# Fitting a minibinder to an archaeal ligase D phosphoesterase domain

The surface this binder covers is a stretch of β-sheet and its neighboring loops, where hydrophobic side chains lie among lysines and arginines. It belongs to an archaeal protein containing a DNA ligase D 3'-phosphoesterase domain.

Target sequence: MPIFVVHSHFARNHHYDLRLEFNGALKSWAVPKEPPLNHGVKRLAIQVPNHPLSYAKFQGKIKEGYGKGIVKIWDKGTFKTISKSKNKIEVNFKGRKLKGRYALVLFRKPKQWLFFKEKI

Starting minibinder, 93 residues: EEDDNDYSIKVKAKDENGNEIELNIPYFKKKDENGNEKVEVYFAAIRLDGSLEVLDMYKAIMTLEEAEKKAEEFMKAIKEGKQKEFLEKLKKQ

Backbone model:
Amino acid sequence: MPIFVVHSHFARNHHYDLRLEFNGALKSWAVPKEPPLNHGVKRLAIQVPNHPLSYAKFQGKIKEGYGKGIVKIWDKGTFKTISKSKNKIEVNFKGRKLKGRYALVLFRKPKQWLFFKEKI
Amino acid sequence: EEDDNDYSIKVKAKDENGNEIELNIPYFKKKDENGNEKVEVYFAAIRLDGSLEVLDMYKAIMTLEEAEKKAEEFMKAIKEGKQKEFLEKLKKQ
């Protein structure tokens, strides 16, 4: 089963990083606010470059650069892909916090997505 | 993974700095209970002042022709700063 991780990144601005395993890499989005836990919550997710799979286990201090700060694992687990296209990814999360059907929908190219929990 | 959902209605808008951007209003093919072709289309209002707040989102199933017409109306609403009002109107239809 492919893995996911959500990092909580205490940097210049506190944000979250959603990372999903696709094709041996972590497809990644910066999420400025806490990921949605209920279907009524919609979040902006800003796509960033893919990360190596080994980064999924990372926790600790980034000492220099724009991302300087503390990284903690906020959630982790596996997921099932329900559908995937260029503009939409639907998954079923099996995490401690993110559970059930979620969608990422590209709404402003090239990198701004909507991230939300779907109704069953 | 296949790129079967590369359908979008493209509209132009301006960001908070006046720079022209291209908005992507994604849609996905659906069939209704009678087998008629429809699209599932997404409209979202994001605060344009540099904040990262999603103000509202509306998902609807309609014909592609209807979606294209509403996308043009949404672009006008964006230019007038009335995107939230536009989405509220859609939810009441």
């Amino acid at each position: 089963m492919p893995i996911f991780v959500v990092h909580s990144h205490f940097a210049r601005n506190h944000h979250y990083d959603l990372r999903l395993e696709f094709n041996g890499a972590l497809k990644s989005w910066a999420v400025p606010k806490e990921p949605p836990l209920n279907h009524g919550v919609k979040r902006l997710a800003i796509q960033v470059p893919n990360h190596p799979l080994s980064y999924a286990k990372f926790q600790g201090k980034i000492k220099e650069g724009y991302g300087k700060g503390i990284v903690k694992i906020w959630d982790k687990g596996t997921f099932k892909t329900i559908s995937k296209s260029k503009n939409k990814i639907e998954v079923n999360f099996k995490g401690r916090k993110l559970k059930g059907r979620y969608a990422l929908v590209l709404f402003r190219k090239p990198k701004q997505w909507l991230f939300f929990k779907e109704k069953i | 993974e296949e790129d079967d959902n590369d359908y979008s209605i493209k509209v132009k808008a301006k960001d908070e700095n006046g720079n022209e951007i291209e908005l992507n209003i994604p849609y996905f093919k659906k069939k209704d209970e009678n087998g008629n072709e429809k699209v599932e289309v997404y409209f979202a209002a994001i605060r344009l002042d540099g904040s990262l707040e999603v103000l509202d989102m509306y998902k609807a199933i309609m014909t592609l022709e209807e979606a294209e017409k509403k996308a043009e109306e949404f672009m006008k609403a964006i230019k007038e700063g009335k995107q939230k009002e536009f989405l509220e109107k859609l939810k009441k239809q």

Nothing here is measured: the structures are computed, and each mutation's effect is judged from how a model rates the predicted interface. Each step is built on, and compared with, the best design so far, called the reference. Mutations are always in the binder.

## Step 1: F28→N + I46→V

F28, on the binder's third strand, lies against the target's N87 and K88, while I46, on the fourth, meets target F107. Changing both is predicted to weaken binding, and the model cannot place the variant reliably. Each mutation removes nonpolar surface, so either could be responsible.

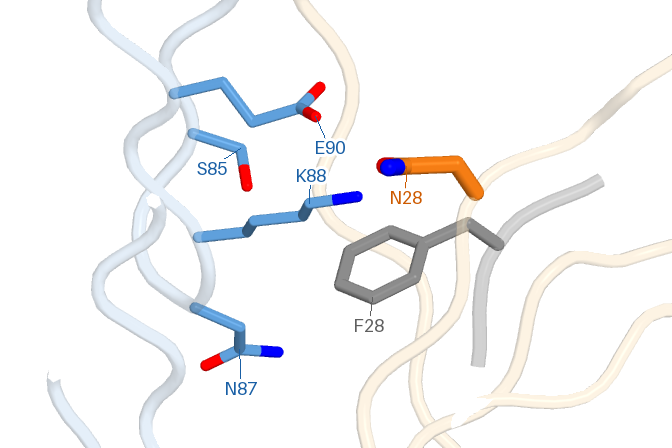
F28→N near target S85, N87 and K88, with the old side chain in gray, the new one in orange and target residues in blue. The close-ups each come from a single predicted structure, whose polar contacts are dashed; only those that persist from model to model count as bonds in the text.

## Step 2: E2→V + A44→T + I46→V + L52→I

E2 has no regular partner. A44, I46 and the loop residue L52 rest on the target's L114, F107 and L44, respectively. The variant ranks lower, with no dependable docking. All the new side chains branch at the β-carbon, which may fit this hydrophobic patch poorly, but their effects cannot be separated.

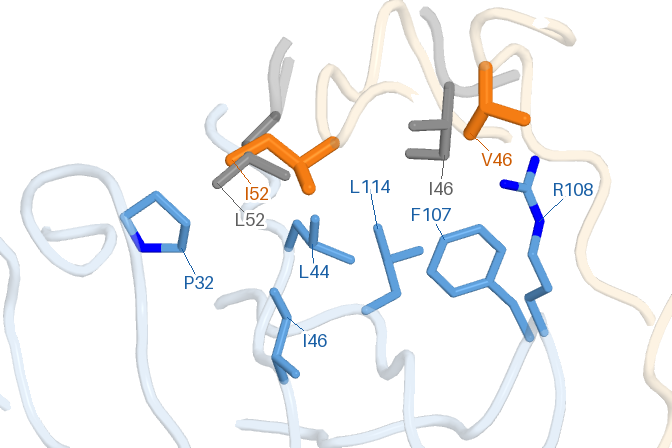
L52→I and I46→V beside the target's P32, L44, F107 and L114.

## Step 3: E1→D + Y7→F + F28→K + E53→D

Among the binder's loop residues, E1 is free, Y7 grazes target N87 and E53 grazes target K33. F28 covers target N87 and K88. The set is predicted to be harmful and leaves the binder's position uncertain. One plausible cause is the new lysine, which brings positive charge toward target K88.

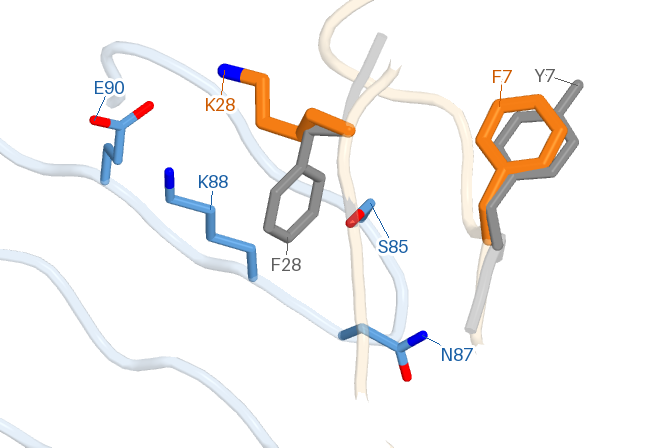
F28→K and Y7→F around target S85, N87, K88 and E90.

## Step 4: I21→V + N24→S + E40→D + M57→F

I21 just reaches target R108, and N24 shares a backbone hydrogen bond with target F107. E40 forms a salt bridge with target K88, and M57 nestles against target K42, L114 and F116. Predicted binding is weaker, and no trustworthy complex emerges. Aspartate may be too short for the bridge, or phenylalanine too rigid to replace methionine.

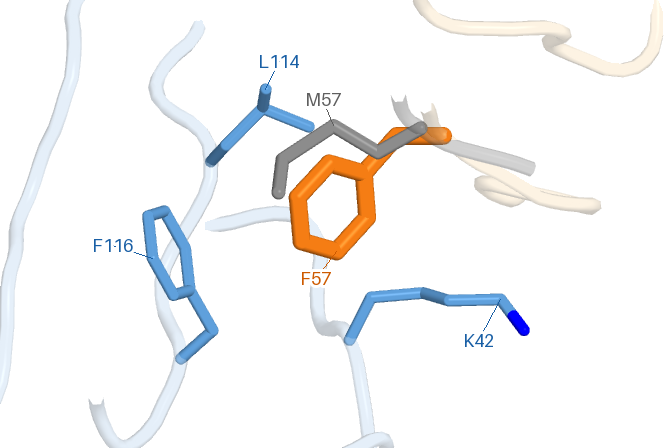
M57→F next to target K42, L114 and F116.

## Step 5: E2→V + L23→I

E2 has no lasting contact, and L23, on the second strand, lightly brushes target F107 and R108. The pair is predicted to be neutral, so the reference stays. V2 now skims target S85, while I23 keeps only the light contact with F107. Such marginal contacts probably count for little.

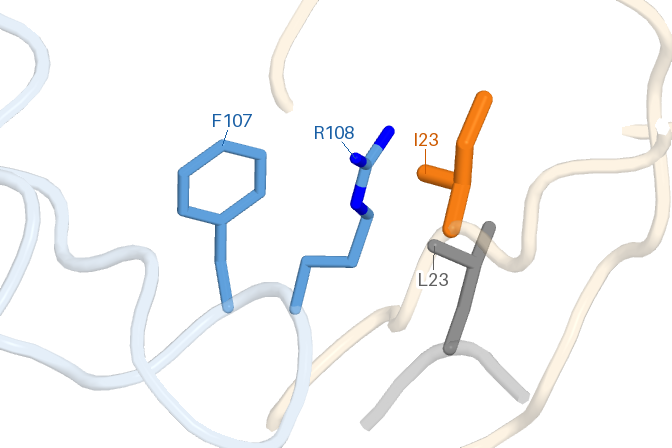
L23→I beside target F107 and R108.

## Step 6: E2→Y + K10→Y

E2 is unengaged, while K10, on the first strand, sits near the like charge of target K109. The double mutant ranks lower and cannot be docked with confidence. Removing a repulsion might have been expected to help, so the contacts do not explain this result.

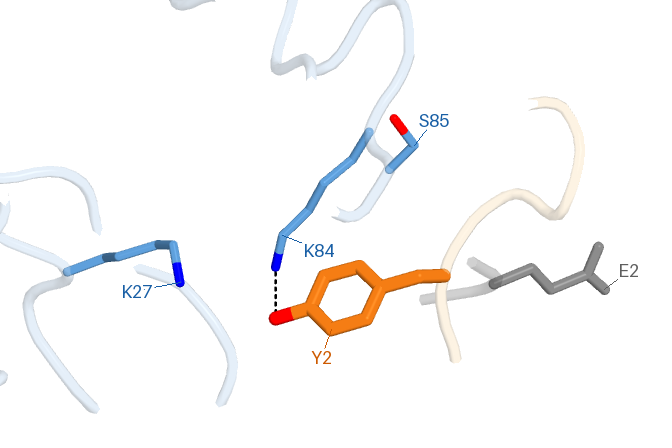
E2→Y with target K27, K84 and S85.

## Step 7: F28→L + E40→A + L52→F + V54→A

F28 and E40 both engage target K88, and F28 also meets N87. In a binder loop, L52 leans on target L44 and V54 on target K42, R43, L44 and L114. The combination is predicted to be deleterious, with no clear binding mode. It removes a salt bridge, trims nonpolar side chains and enlarges position 52, any of which could matter.

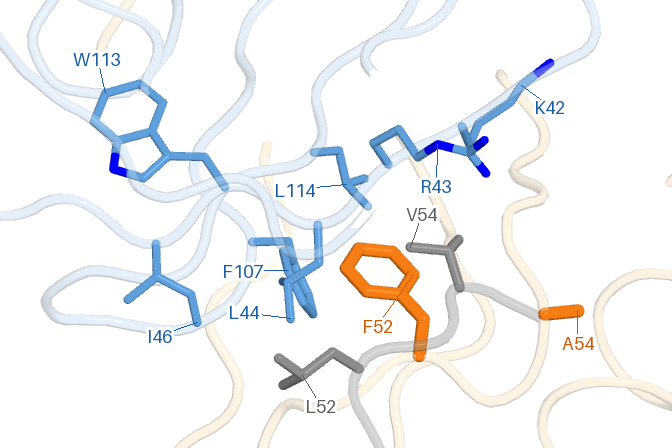
L52→F and V54→A, overlaid on the reference pose, near target K42, R43, L44 and L114.

## Step 8: L52→G

This mutation alone removes the loop side chain that rests on target L44. Predicted binding is far stronger, and the variant becomes the reference.

G52 only skims target P32 and L44, and the gains appear elsewhere, around target K109. Binder D6 forms a salt bridge to it, S8 settles against it, and N24 makes a backbone hydrogen bond with it. Binder P26 loses its contact with target V105, and Y42 its hydrogen bond to target K88. The leucine may have been propping the binder away from a better fit, or glycine may let the loop bend more comfortably.

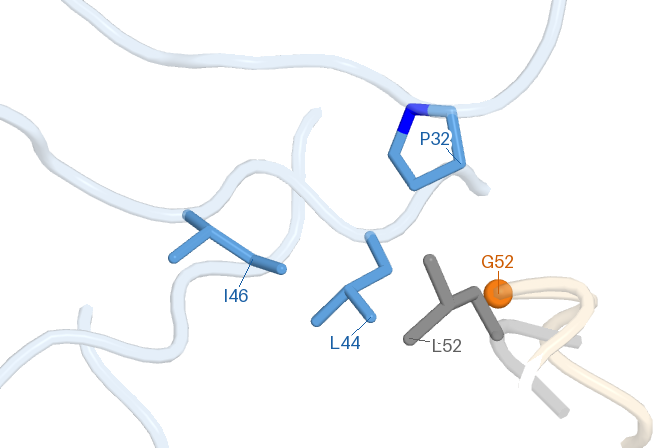
L52→G beside the target's P32, L44 and I46.

## Step 9: Y7→F + N24→F

Y7 makes glancing contact with target N87. N24 lies against target K109 and is hydrogen-bonded to it through the backbone. The variant ranks far lower, and its placement is unreliable. A ring at 24 could crowd that backbone pairing, though the hydroxyl lost at 7 may also contribute.

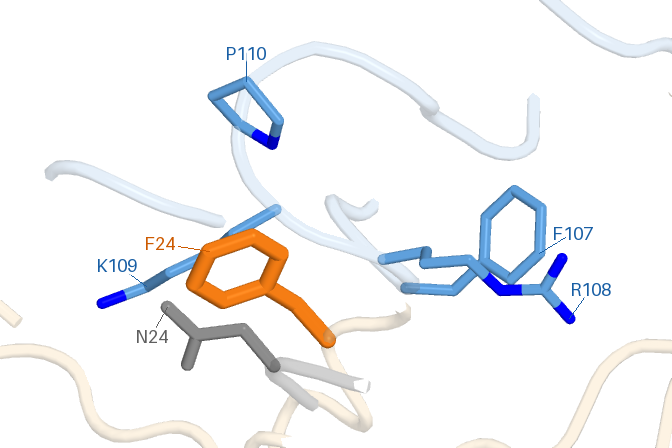
N24→F, overlaid on the reference pose, along target F107, R108, K109 and P110.

## Step 10: I25→Q + I61→F

I25, on the second strand, only brushes target F107, and I61, on the fifth, has no regular target partner. Together the mutations are predicted to be beneficial, and both enter the reference.

Q25 hydrogen-bonds to the backbone of target F107, while F61 stays out of contact. Binder D6 now rests against target K86, and Y42 regains its hydrogen bond to target K88. Glutamine's amide suits an accessible backbone group, which offers a likely explanation, but an indirect effect of F61 cannot be excluded.

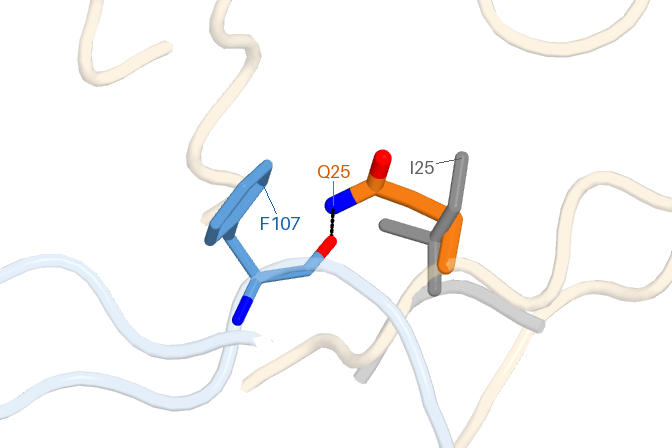
I25→Q next to target F107.

## Step 11: E2→D + F28→K

E2 makes no consistent contact, whereas F28 now spans target N87, K88 and V105. This pair is predicted to weaken binding sharply, and the model finds no convincing arrangement. Lysine is the likelier culprit, since it replaces a broad nonpolar face with a positive charge near K88.

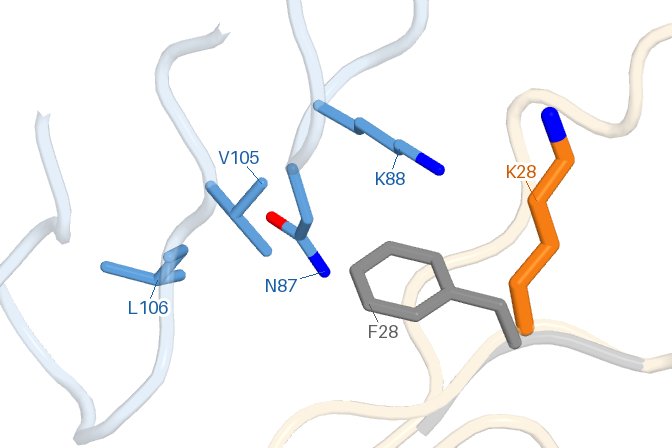
F28→K, overlaid on the reference pose, near target N87, K88 and V105.

## Step 12: D6→S + S8→H + G52→N + V54→A

D6 forms salt bridges with target K86 and K109 and a hydrogen bond with N87, and S8 also adjoins K109. G52 skims target P32 and L44, while V54 fits against target K42, R43, L44 and L114. Predicted binding is much weaker, without a credible docking. The lost charge, the added bulk at 8 and 52, and the smaller residue at 54 are all possible causes.

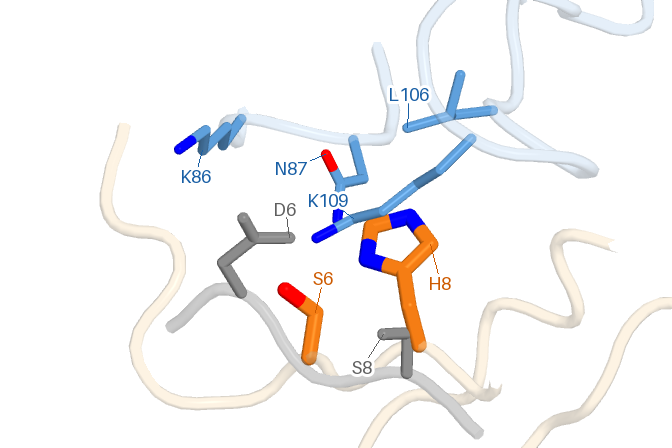
D6→S and S8→H, overlaid on the reference pose, near target K86, N87 and K109.

## Step 13: F28→T

Only the ring covering target N87, K88 and V105 changes here. The mutation is predicted to be very harmful, and the binder no longer has a well-defined position. Threonine favors strands but is probably too small to cover this site. The result shows that F28 matters to the prediction in its own right.

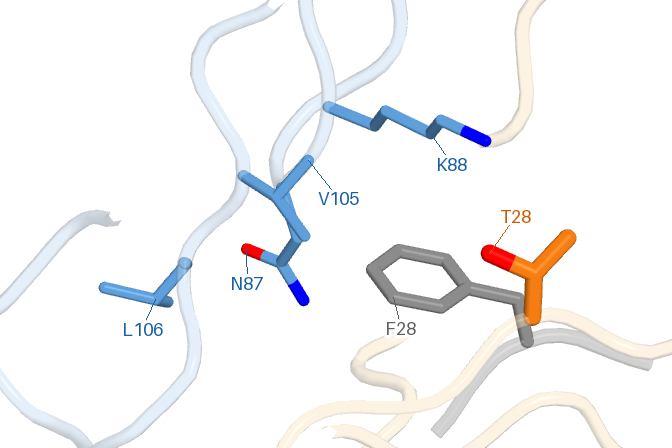
F28→T, overlaid on the reference pose, beside target N87, K88 and V105.

## Step 14: E1→N + E16→K + F74→Y + M75→L

The loop residues E1 and E16 and the helix residue M75 have no stable target contacts. F74, also in the helix, just reaches target R108. The variant ranks higher and takes over as the reference, with all of these mutations.

Y74 hydrogen-bonds to target R108, while binder A44 loses a backbone hydrogen bond to that arginine. The other new residues stay out of contact. Tyrosine keeps the ring and adds a hydroxyl that can accept a bond from arginine, a reasonable explanation that this step does not isolate.

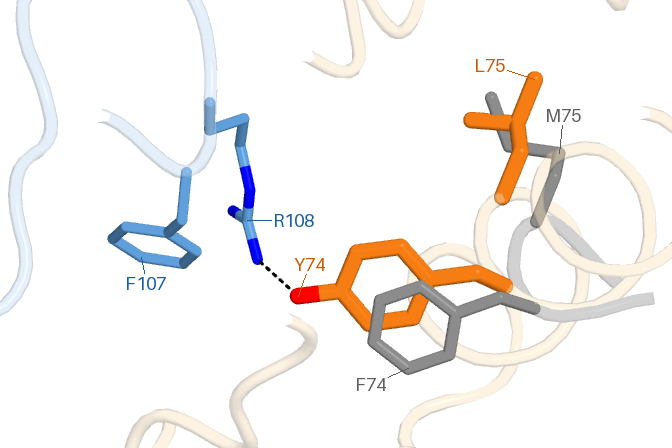
F74→Y and M75→L with target F107 and R108.

## Step 15: A44→L + E53→L

A44 sits against target F107 and L114, and E53 is at the fringe of target K33. The mutations are predicted to be strongly deleterious, and the modelled complex becomes unreliable. Leucine may overfill the space at 44, consistent with the lower rank of the threonine-containing variant in step 2. Losing an acid near K33 could add to the cost.

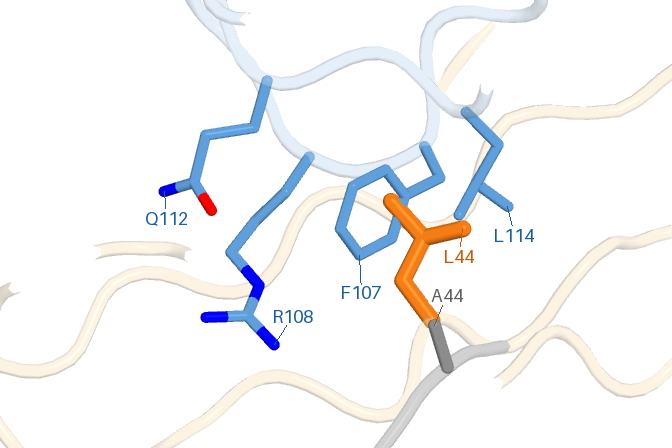
A44→L, overlaid on the reference pose, among target F107, R108, Q112 and L114.

## Step 16: N24→L + F28→H

N24 lies along target K109 with a backbone hydrogen bond, and F28 covers target N87, K88 and V105. This variant ranks lower than the reference.

L24 keeps both interactions with K109, but H28 retains only N87. Binder D6 loses its hydrogen bond to target N87, while binder I46 picks up target L44. The contacts point toward position 28, where a smaller, more polar ring seems an incomplete substitute for phenylalanine.

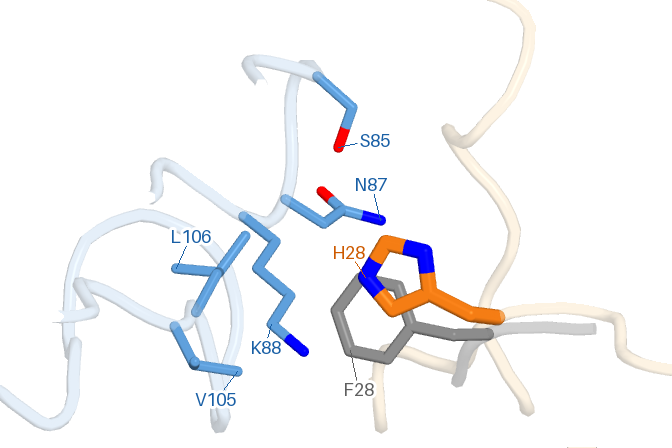
F28→H near target N87, K88 and V105.

## Step 17: S51→D

S51, in the loop beside G52, lightly touches target P32 and K33. Aspartate here is predicted to weaken binding greatly.

D51 finds no lasting partner, and the binder moves on the target. The hydrogen bonds from binder D6 to target N87 and from Y42 to target K88 disappear, as does A44's contact with target L114. A nearby lysine does not guarantee a salt bridge, and the mutation may instead disturb a loop that helps seat the binder.

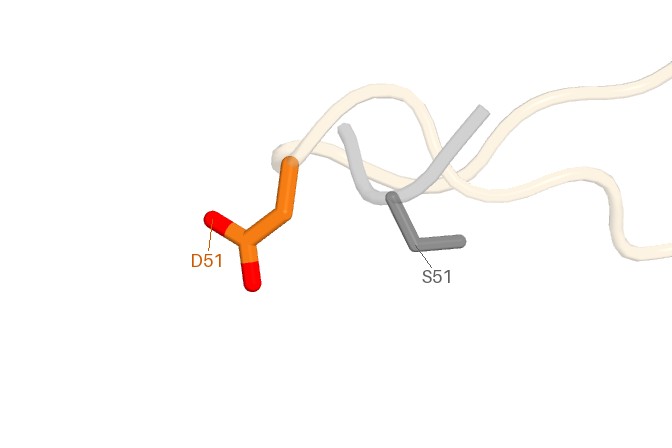
S51→D, with the reference binder overlaid on the new pose and no target residue near enough to draw.

## Step 18: L23→D + Y42→M + I46→W + G52→W

L23 lies against target R108. Y42 hydrogen-bonds to target K88 and covers V105 and L114, I46 meets target F107, and G52 skims target P32 and L44. The variant ranks far lower and has no reliable placement. The tryptophans may be too bulky, and methionine cannot replace tyrosine's hydroxyl, but no one mutation can be blamed.

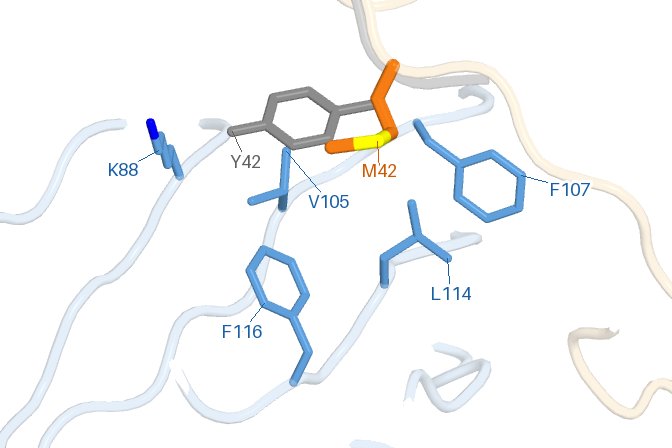
Y42→M, overlaid on the reference pose, among target K88, V105, F107, L114 and F116.

## Step 19: E2→L

E2, near the binder's N-terminus, now grazes target S85 and K86. Leucine is predicted to be harmless, ranking about level with the reference, which is kept. L2 has no persistent contact, suggesting that this position contributes little, as in step 5.

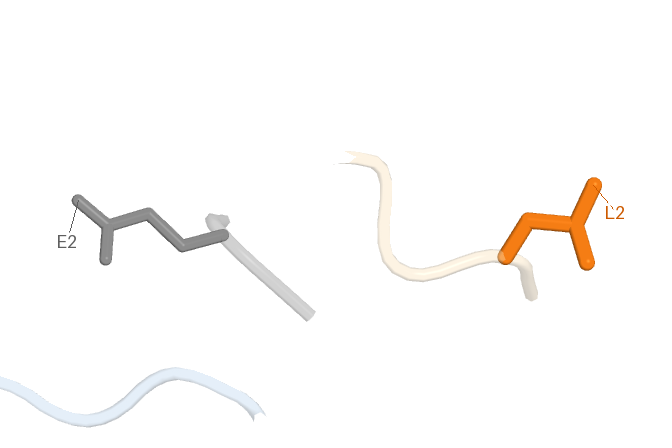
E2→L, with the reference binder overlaid on the new pose and no target residue within drawing range.

## What the predictions favor on this target

The best design is the one from step 14, carrying E1→N + E16→K + I25→Q + L52→G + I61→F + F74→Y + M75→L. It ranks far above the start, and its interface is confidently predicted.

Final sequence: NEDDNDYSIKVKAKDKNGNEIELNQPYFKKKDENGNEKVEVYFAAIRLDGSGEVLDMYKAFMTLEEAEKKAEEYLKAIKEGKQKEFLEKLKKQ

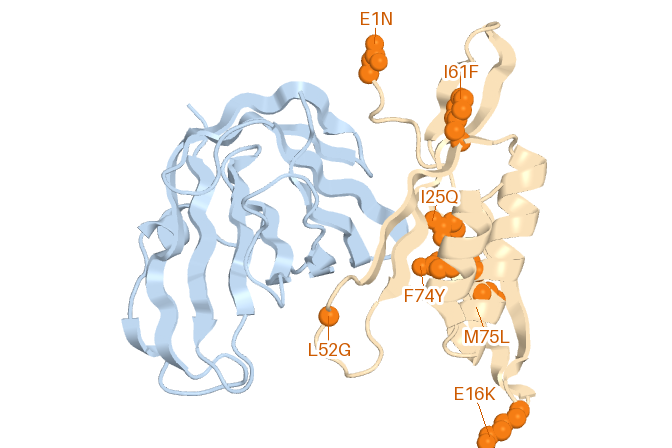
The final complex, with the target in pale blue, the binder in pale orange and side chains that differ from the start as orange spheres.

The predictions favor nonpolar cover for the target's L44, V105, F107, L114 and F116. The binder supplies it with a small A44, medium-sized I46, V54 and M57, and the rings of F28 and Y42. The evidence is clearest for phenylalanine at 28, since every variant replacing it ranks lower.

The target's basic rim is met by acids and hydrogen-bonding groups. Binder D6 pairs with K86 and K109, E40 and Y42 with K88, and Y74 with R108. Along the target's F107 to K109 stretch, binder Q25 bonds to the backbone, N24 pairs backbone to backbone, and P26 lies close alongside. Most of these preferences rest on modelled contacts and combined mutations, so they are less certain.

Single mutations support a compact loop, with glycine at 52 and serine rather than aspartate at 51, while position 2 has some latitude. The predictions argue against small, polar or positively charged residues at 28 and, more tentatively, against extra bulk at 44 and 46 or stripping the acids from 6 and 40.